# Mutating an antibody Fv against a DUF3846 protein

The target is a DUF3846 domain-containing protein from Bacillales: MKFYVISFDTKLFKMNAEVIKIEWAIHDIYYELSSILGSDSLEFVDFNDEVVMVIDEDGKFKKNNPIFRVITDDGITLDLAGKILFARNVENEFSTDIGSIMAEDIFYLRNNLNIQLLGVVKGE

The starting Fv, with heavy (H:) and light (L:) chains each numbered sequentially: VH: QVQLVQSGGEVKKPGASVKVSCKASGYTITSRPMSWVRQAPGQGLEWMGWIFSLIGSINYEQKFQGRVTMTTDTSTGTAYMELRSLTSDDTAVYYCARQQYLDGHGRPANAMAVWGQGTTVTVSS VL: DIQLTQSPDSLAVSLGERATINCKSSQSLQSEYNRGNRLAWYQQKPGQPPKLLIYWASSRASGVPDRFSGSGSGTDFTLTISSLQAEDVAVYYCQQKRRRLFTFGGGTKVDIK

This is the structural model for those sequences.
Amino acid sequence: MKFYVISFDTKLFKMNAEVIKIEWAIHDIYYELSSILGSDSLEFVDFNDEVVMVIDEDGKFKKNNPIFRVITDDGITLDLAGKILFARNVENEFSTDIGSIMAEDIFYLRNNLNIQLLGVVKGE
Amino acid sequence: QVQLVQSGGEVKKPGASVKVSCKASGYTITSRPMSWVRQAPGQGLEWMGWIFSLIGSINYEQKFQGRVTMTTDTSTGTAYMELRSLTSDDTAVYYCARQQYLDGHGRPANAMAVWGQGTTVTVSS
Amino acid sequence: DIQLTQSPDSLAVSLGERATINCKSSQSLQSEYNRGNRLAWYQQKPGQPPKLLIYWASSRASGVPDRFSGSGSGTDFTLTISSLQAEDVAVYYCQQKRRRLFTFGGGTKVDIK
């Protein structure tokens, strides 16, 4: 599976974007998402009809996490803290699930994602 | 198939400590958060804290902060909860409970789906 | 801290009739990023550990009978047992998790009238 991940490089003091590939080594992809995000509670936020953002629910309470302002394709402005992982919504016979980001989505996000680093979460 | 089996009941004197064990089978104990919940006689459920060893995350409820220590032993698949400086108010049944972190459809469940059988701790002088 | 208040403290319901249990949160349990509510319901019988019935406010856990349903949003939530059976005599608890903290409601005892 592939995911497009936005993070903050504290050494270079800049926003970083990368594609992360995961092969199945464990029986549950959501376990891997928890590890990538360093989160014990994930939050799922629609970006558009086909793409979802996965974040740390408690990210805004963790000191020195980056704060990103994102405008979704529906024009909704969100302030998200910590890493932001982009994945596909995959509808199957049972429900909606998380799927691999497509090459078209990566190209779109690299050229069109409206995102701004606002700063970092303060300790108090 | 997933099971949590706890250590036997204990009788303690005030000021002592207790360490309750919870042996997991059917899954890797570090891969999911584990909560500890207690219930005093005739009372409701009281959450004490959780440990999520995969990411090195531990969270204690404020009233137990400084008195409780939660750990895991990955070689034996066993979780531990140690409660120090016991008083009679600590007389309760203590449960370990594995969190169902996400449901089978990737949505947050944040609930406790698998519970140990409970360990009765009696604190009396 | 988020507080959960259950009502009533106890109720008696005739076999085959509807039981309704309420849980009120001091703060919204609805996610600010999606419409999901982080509220679960448990059943506890004497001498047994709690059993998960409902999570995500309205999703039934595996193996839970259809007569159990959860509803509500924000601060007000309801557990409904559509046709009470003898095996449903228990104490029922609501539970929330936000900001890494779990909180249980005080419980509601359900008996047969």

Every structure and binding effect described here is predicted by computation, not measured.

## Design 1

H:arginine 32 to asparagine in CDR-H1, with H:glycine 106 to methionine in CDR-H3, ranks lower than the starting Fv, which remains the incumbent. H:Arg32 forms a salt bridge with target Asp28 that a neutral asparagine cannot reproduce, while H:Gly106 only grazes the target. The mutant cannot be placed reliably, so lost charge and added bulk are only possible causes.

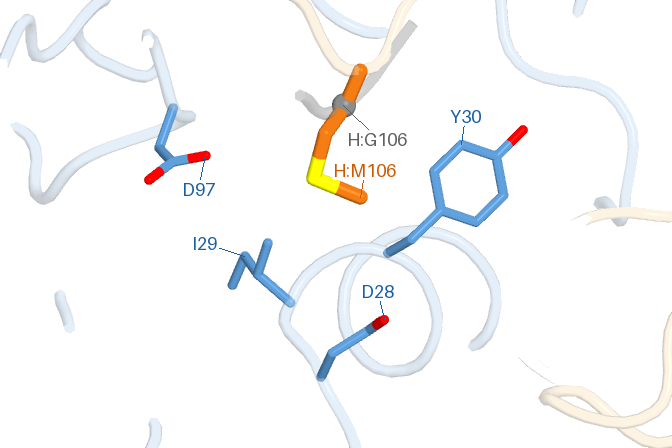
H:glycine 106 to methionine, with the old residue gray, the new orange, and target Asp28, Ile29, Tyr30 and Asp97 blue. The close-ups each come from a single predicted structure, whose polar contacts are dashed; the text follows the consensus of the predictions, so the two can differ.

## Design 2

With H:phenylalanine 52 to lysine in CDR-H2 and L:arginine 98 to asparagine in CDR-L3, predicted binding is greatly reduced. In the incumbent, H:Phe52 rests against target Asp40 and L:Arg98 brushes Glu57. Losing an aromatic surface or a positive charge near these acids may be costly, but no dependable model of the complex emerges to show which.

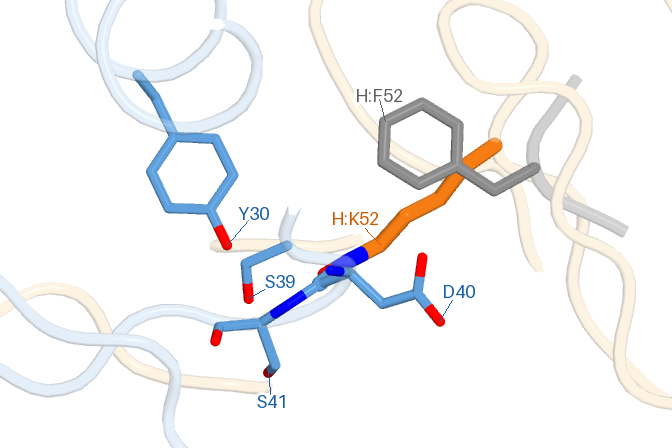
H:phenylalanine 52 to lysine, beside target Tyr30, Ser39, Asp40 and Ser41.

## Design 3

Pairing H:serine 57 to arginine in CDR-H2 with H:glycine 106 to methionine is predicted to be very damaging. H:Ser57 has no consistent partner in the incumbent, and the mutant's binding geometry is uncertain. H:Met106 now appears in two lower-ranking designs, which casts suspicion on it without isolating its effect.

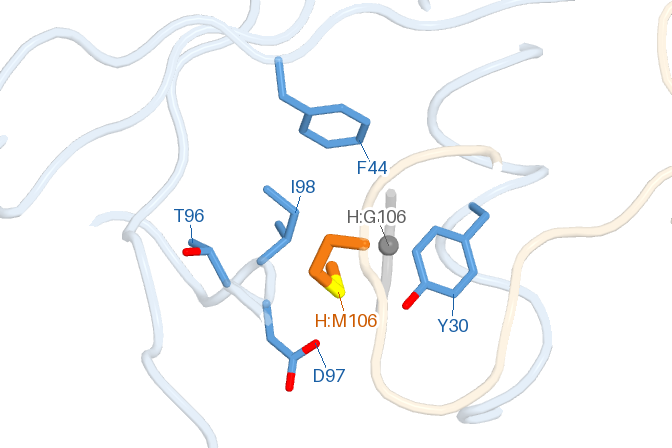
H:glycine 106 to methionine, among target Tyr30, Phe44, Thr96 and Asp97.

## Design 4

H:histidine 105 to aspartate in CDR-H3, with L:arginine 38 to lysine in CDR-L1, outperforms the incumbent in silico, and both mutations are carried forward. H:His105 lies against target Phe94 and Ser95, whereas the aspartate only skims Ser95 to Asp97. L:Lys38 keeps the arginine's salt bridge to Glu43 but not the one to Glu57. Although H:Pro108 gains contact with Tyr30, the mutated sites lose interactions, so the contacts do not readily explain the gain.

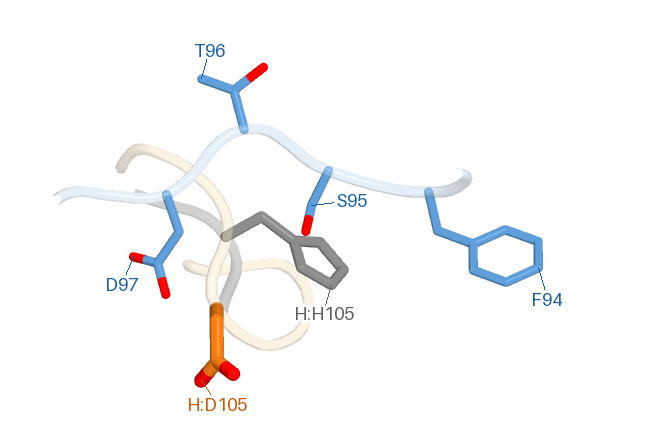
H:histidine 105 to aspartate, alongside target Phe94, Ser95, Thr96 and Asp97.

## Design 5

After H:leucine 54 to histidine in CDR-H2 and L:arginine 100 to lysine in CDR-L3, predicted binding is improved, making this the incumbent. H:Leu54 simply leans on the target helix at Tyr31, Ser34 and Ser35. Histidine stays against Tyr31 and adds hydrogen bonds to its backbone and side chain. L:Lys100 retains the arginine's contact with target Asp58 and forms salt bridges with Asp40 and Asp58. Both mutations add polar pairing, and either could account for the gain.

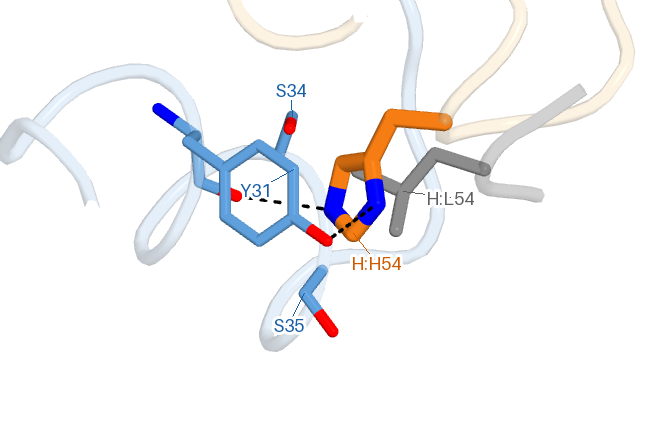
H:leucine 54 to histidine, next to target Tyr31, Ser34 and Ser35.

## Design 6

The design with H:histidine 54 to tryptophan and H:glycine 106 to arginine ranks far lower. Tryptophan keeps the hydrogen bond to the backbone of target Tyr31 but trades the side-chain bond for one to Ser35. H:Arg106 reaches Tyr30 and Asp97, while H:Phe52 loses its contact with Tyr30. Given the methionine results, CDR-H3 may need glycine's small size or flexibility here, although this position never changes alone.

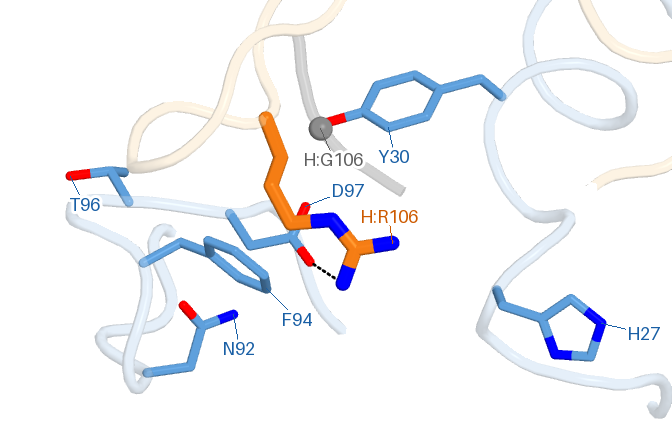
H:glycine 106 to arginine, with target His27, Tyr30, Phe94 and Asp97.

## Design 7

Combining H:isoleucine 55 to glycine in CDR-H2 with H:tyrosine 101 to tryptophan in CDR-H3 sharply reduces predicted binding. H:Ile55 fits against target Ser34 and Ser39, and glycine has no side chain to fill that space. H:Trp101 meets Tyr30 as the tyrosine does. The lost packing is a plausible cause, as is the disappearance of the salt bridge from L:Lys100 to Asp40.

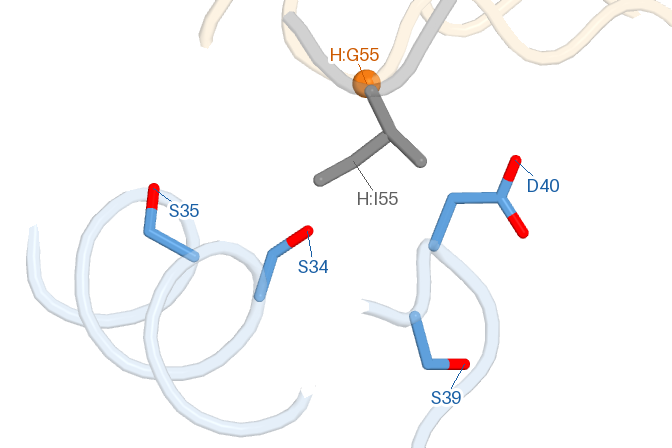
H:isoleucine 55 to glycine, near target Ser34, Ser35, Ser39 and Asp40.

## Design 8

H:aspartate 103 to glycine in CDR-H3, with L:serine 31 to arginine in CDR-L1, underperforms by a wide margin in silico. H:Gly103 gives up a faint contact with target Ser95. L:Arg31 replaces serine's hydrogen bond to Glu43 with a salt bridge, but L:Tyr33 loses contact with that glutamate, and CDR-H2 loses contacts with Tyr30 and Ser34. A new salt bridge may not repay disturbance elsewhere, whether from a longer side chain or a looser loop.

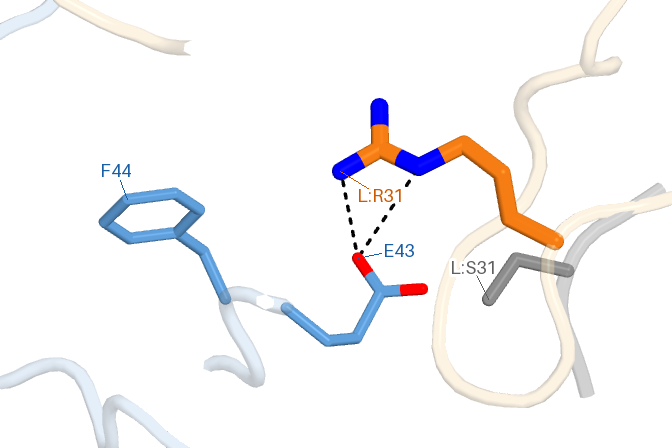
L:serine 31 to arginine, beside target Glu43 and Phe44.

## Design 9

Together, H:arginine 32 to tyrosine and H:histidine 54 to lysine are predicted to be strongly damaging. The salt bridge to target Asp28 disappears, and H:Tyr32 finds no stable partner. H:Lys54 still hydrogen-bonds to Tyr31, but no longer to its backbone, and neighbouring CDR-H2 residues lose contacts. Both neutral replacements of H:Arg32 occur in lower-ranking designs, suggesting that its charge matters.

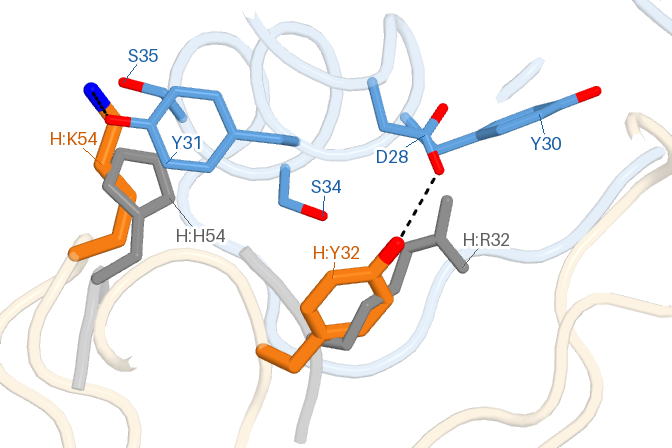
H:histidine 54 to lysine and H:arginine 32 to tyrosine, with target Asp28, Tyr30, Tyr31 and Ser35.

## Design 10

When CDR-L1 takes L:serine 31 to histidine and L:tyrosine 33 to arginine, the design ranks much lower. Histidine preserves the hydrogen bond to target Glu43. L:Tyr33 nestles among Glu43, Ile55, Lys60 and Leu80; arginine pairs with Glu43 but brings positive charge close to Lys60 in a partly hydrophobic site. L:Asn34 and L:Lys38 also lose their bonds to Glu43, so the new residues may be displacing its existing partners.

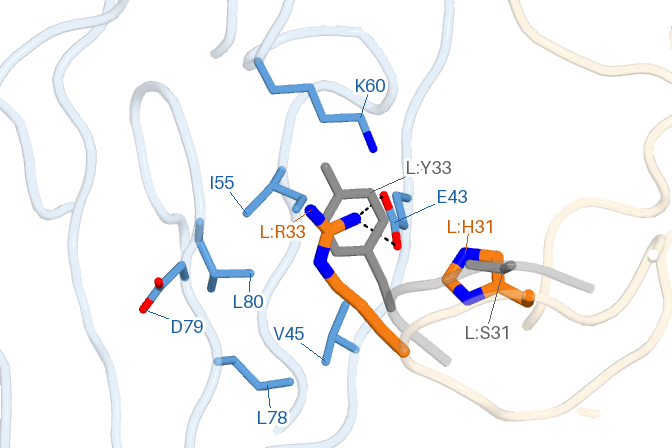
L:tyrosine 33 to arginine and L:serine 31 to histidine, among target Glu43, Val45, Ile55, Lys60 and Leu80.

## Design 11

With L:tyrosine 33 to glycine and, in CDR-L3, L:arginine 99 to histidine, predicted binding is severely reduced. A backbone hydrogen bond to target Glu43 is all that replaces the tyrosine's packing, and L:Asn34 loses its hydrogen bonds. L:His99 stays against Phe61 but lacks the arginine's salt bridge to Asp58. Read alongside design 10, this suggests that the ring helps seat CDR-L1, though the lost salt bridge may contribute.

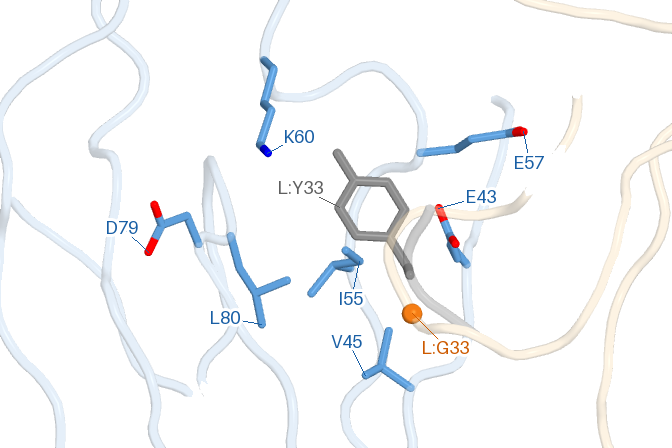
L:tyrosine 33 to glycine, facing target Glu43, Ile55, Lys60 and Leu80.

## Design 12

H:threonine 28 to phenylalanine in CDR-H1 and H:aspartate 105 to tryptophan are predicted to be tolerated, ranking about level with the incumbent, which stays. H:Phe28 reaches target Ile26 and His27, where threonine makes no lasting contact. H:Trp105 settles against Met1, Ile29 and Asp97, replacing aspartate's glancing contacts. Touching more of the target evidently does not guarantee a higher rank.

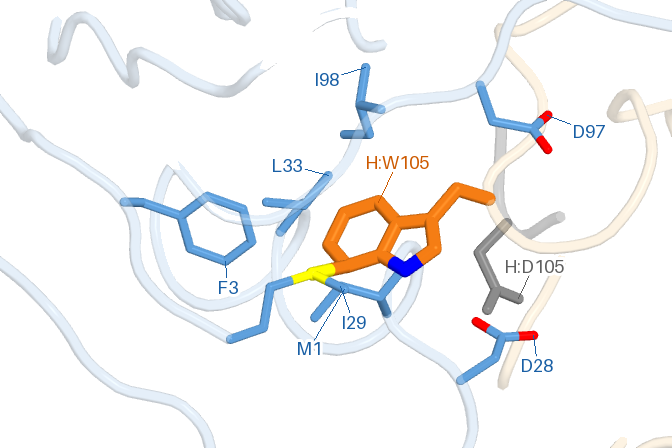
H:aspartate 105 to tryptophan, near target Met1, Ile29, Asp97 and Ile98.

## Design 13

H:threonine 28 to leucine with L:tyrosine 33 to phenylalanine leaves predicted binding essentially unchanged, and neither is kept. H:Leu28 touches target His27. L:Phe33 retains the contacts with Glu43, Ile55 and Leu80, although L:Asn34 loses its hydrogen bond to Glu43. Set against arginine and glycine, phenylalanine suggests that the aromatic ring matters more than tyrosine's hydroxyl.

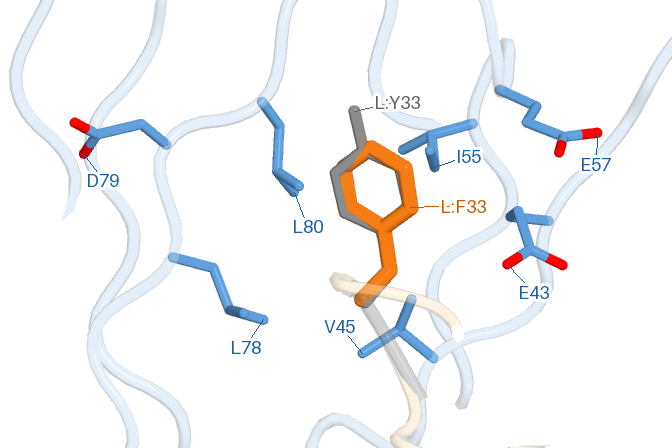
L:tyrosine 33 to phenylalanine, among target Glu43, Ile55, Glu57 and Leu80.

## Design 14

The pair H:serine 57 to isoleucine and, in CDR-L1, L:asparagine 34 to leucine underperforms heavily in silico. In the incumbent, H:Ser57 hydrogen-bonds to target Asp40, and L:Asn34 to Glu43 and the Phe44 backbone. The isoleucine only brushes Gly38, and the leucine rests on Phe44. L:Arg99 and L:Lys100 also lose their salt bridges. Depriving the target's carboxylates of polar partners probably explains the drop.

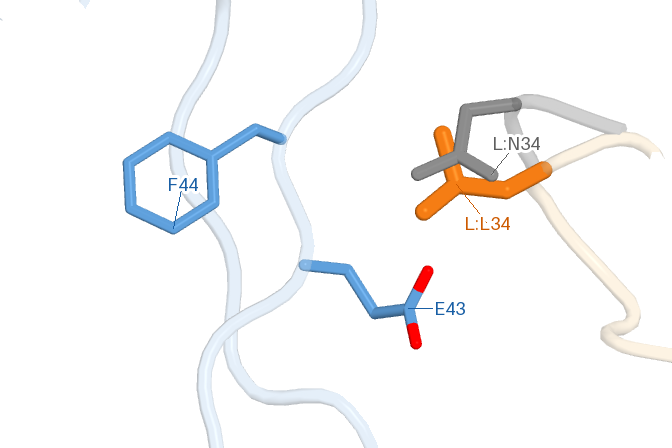
L:asparagine 34 to leucine, next to target Glu43 and Phe44.

## Design 15

H:isoleucine 55 to leucine, with L:glycine 36 to lysine in CDR-L1, is predicted to be advantageous, and this design becomes the incumbent. Leucine, branching farther from the backbone, keeps the contacts with target Ser34 and Ser39 and adds Asp40. Elsewhere, H:Arg32 gains packing against Tyr30, and L:Asn34 against Glu43. Neither L:Gly36 nor L:Lys36 steadily touches the target. A closer fit or longer-range attraction to the acidic surface could be responsible.

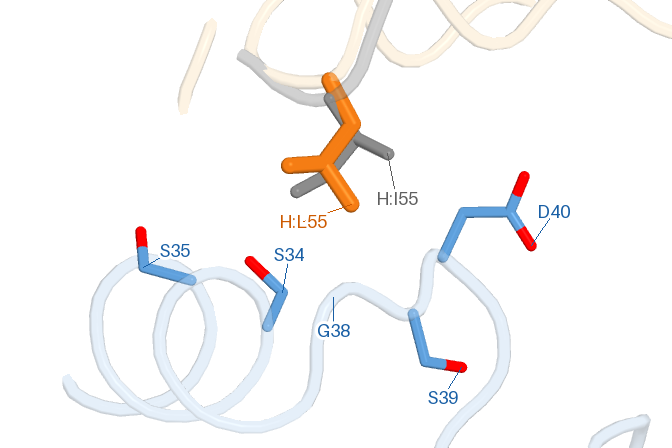
H:isoleucine 55 to leucine, alongside target Ser34, Gly38, Ser39 and Asp40.

## Design 16

Following H:tyrosine 101 to phenylalanine and L:asparagine 34 to serine, predicted binding is about the same, and the incumbent stays. H:Phe101 still lies against target Tyr30, so the hydroxyl appears dispensable. L:Ser34 loses the hydrogen bond to the Phe44 backbone but keeps the one to Glu43. Unlike leucine, serine remains a hydrogen-bond donor, which may be why it is tolerated.

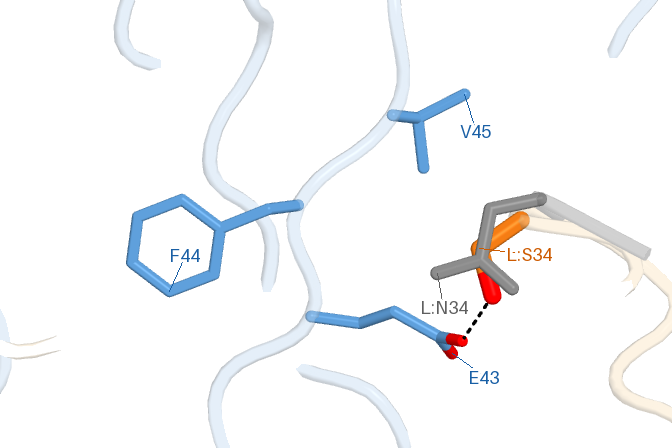
L:asparagine 34 to serine, beside target Glu43, Phe44 and Val45.

## The final design

The overall best is design 15: VH: QVQLVQSGGEVKKPGASVKVSCKASGYTITSRPMSWVRQAPGQGLEWMGWIFSHLGSINYEQKFQGRVTMTTDTSTGTAYMELRSLTSDDTAVYYCARQQYLDGDGRPANAMAVWGQGTTVTVSS VL: DIQLTQSPDSLAVSLGERATINCKSSQSLQSEYNRKNKLAWYQQKPGQPPKLLIYWASSRASGVPDRFSGSGSGTDFTLTISSLQAEDVAVYYCQQKRRKLFTFGGGTKVDIK

It ranks far higher than the starting Fv, and its interface is modelled with confidence. It carries H:Asp105 and L:Lys38 from design 4, H:His54 and L:Lys100 from design 5, and H:Leu55 and L:Lys36 from design 15.

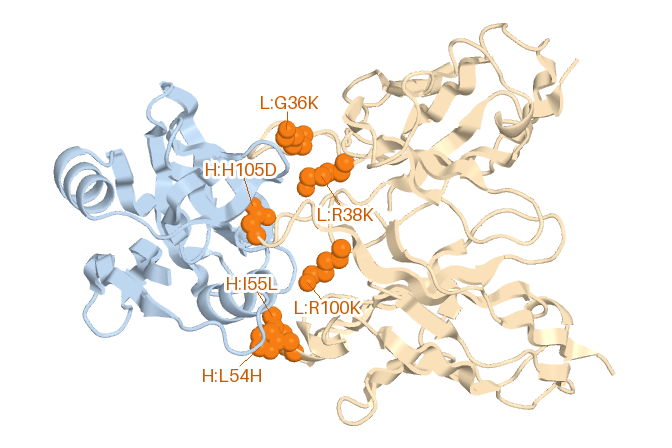
The final complex, with the target pale blue, the binder pale orange, and side chains that differ from the start as orange spheres.

## What this target wants from a binder

The predictions favor positive charges and hydrogen-bond donors facing the target's acids. In the final model, H:Arg32 pairs with Asp28, L:Lys38 with Glu43 and Glu57, and L:Lys100 with Asp40 and Asp58. Small polar residues complete the network: H:Ser57 at Asp40, and L:Ser31 and L:Asn34 at Glu43, with serine tolerated in place of the asparagine.

Along the target helix from Tyr30 to Ser35, they favor aromatic rings at H:Phe52 and H:Tyr101, hydrogen bonding from H:His54, and an aliphatic side chain at H:Leu55. The patch around target Ile55 and Leu80 suits the ring of L:Tyr33. Phenylalanine is tolerated in place of either binder tyrosine.

The predictions disfavor glycine in place of these packing residues, hydrophobic replacements for the small donors, loss of charge at H:Arg32, arginine at L:Tyr33, and bulk at H:Gly106 or L:Ser31. Larger hydrophobic residues at H:Thr28 and H:Asp105 bring no evident benefit. Because every design changes two residues at once, these single-position preferences are inferences. Overall, a new contact seems most useful when the surrounding polar network and aromatic packing survive it.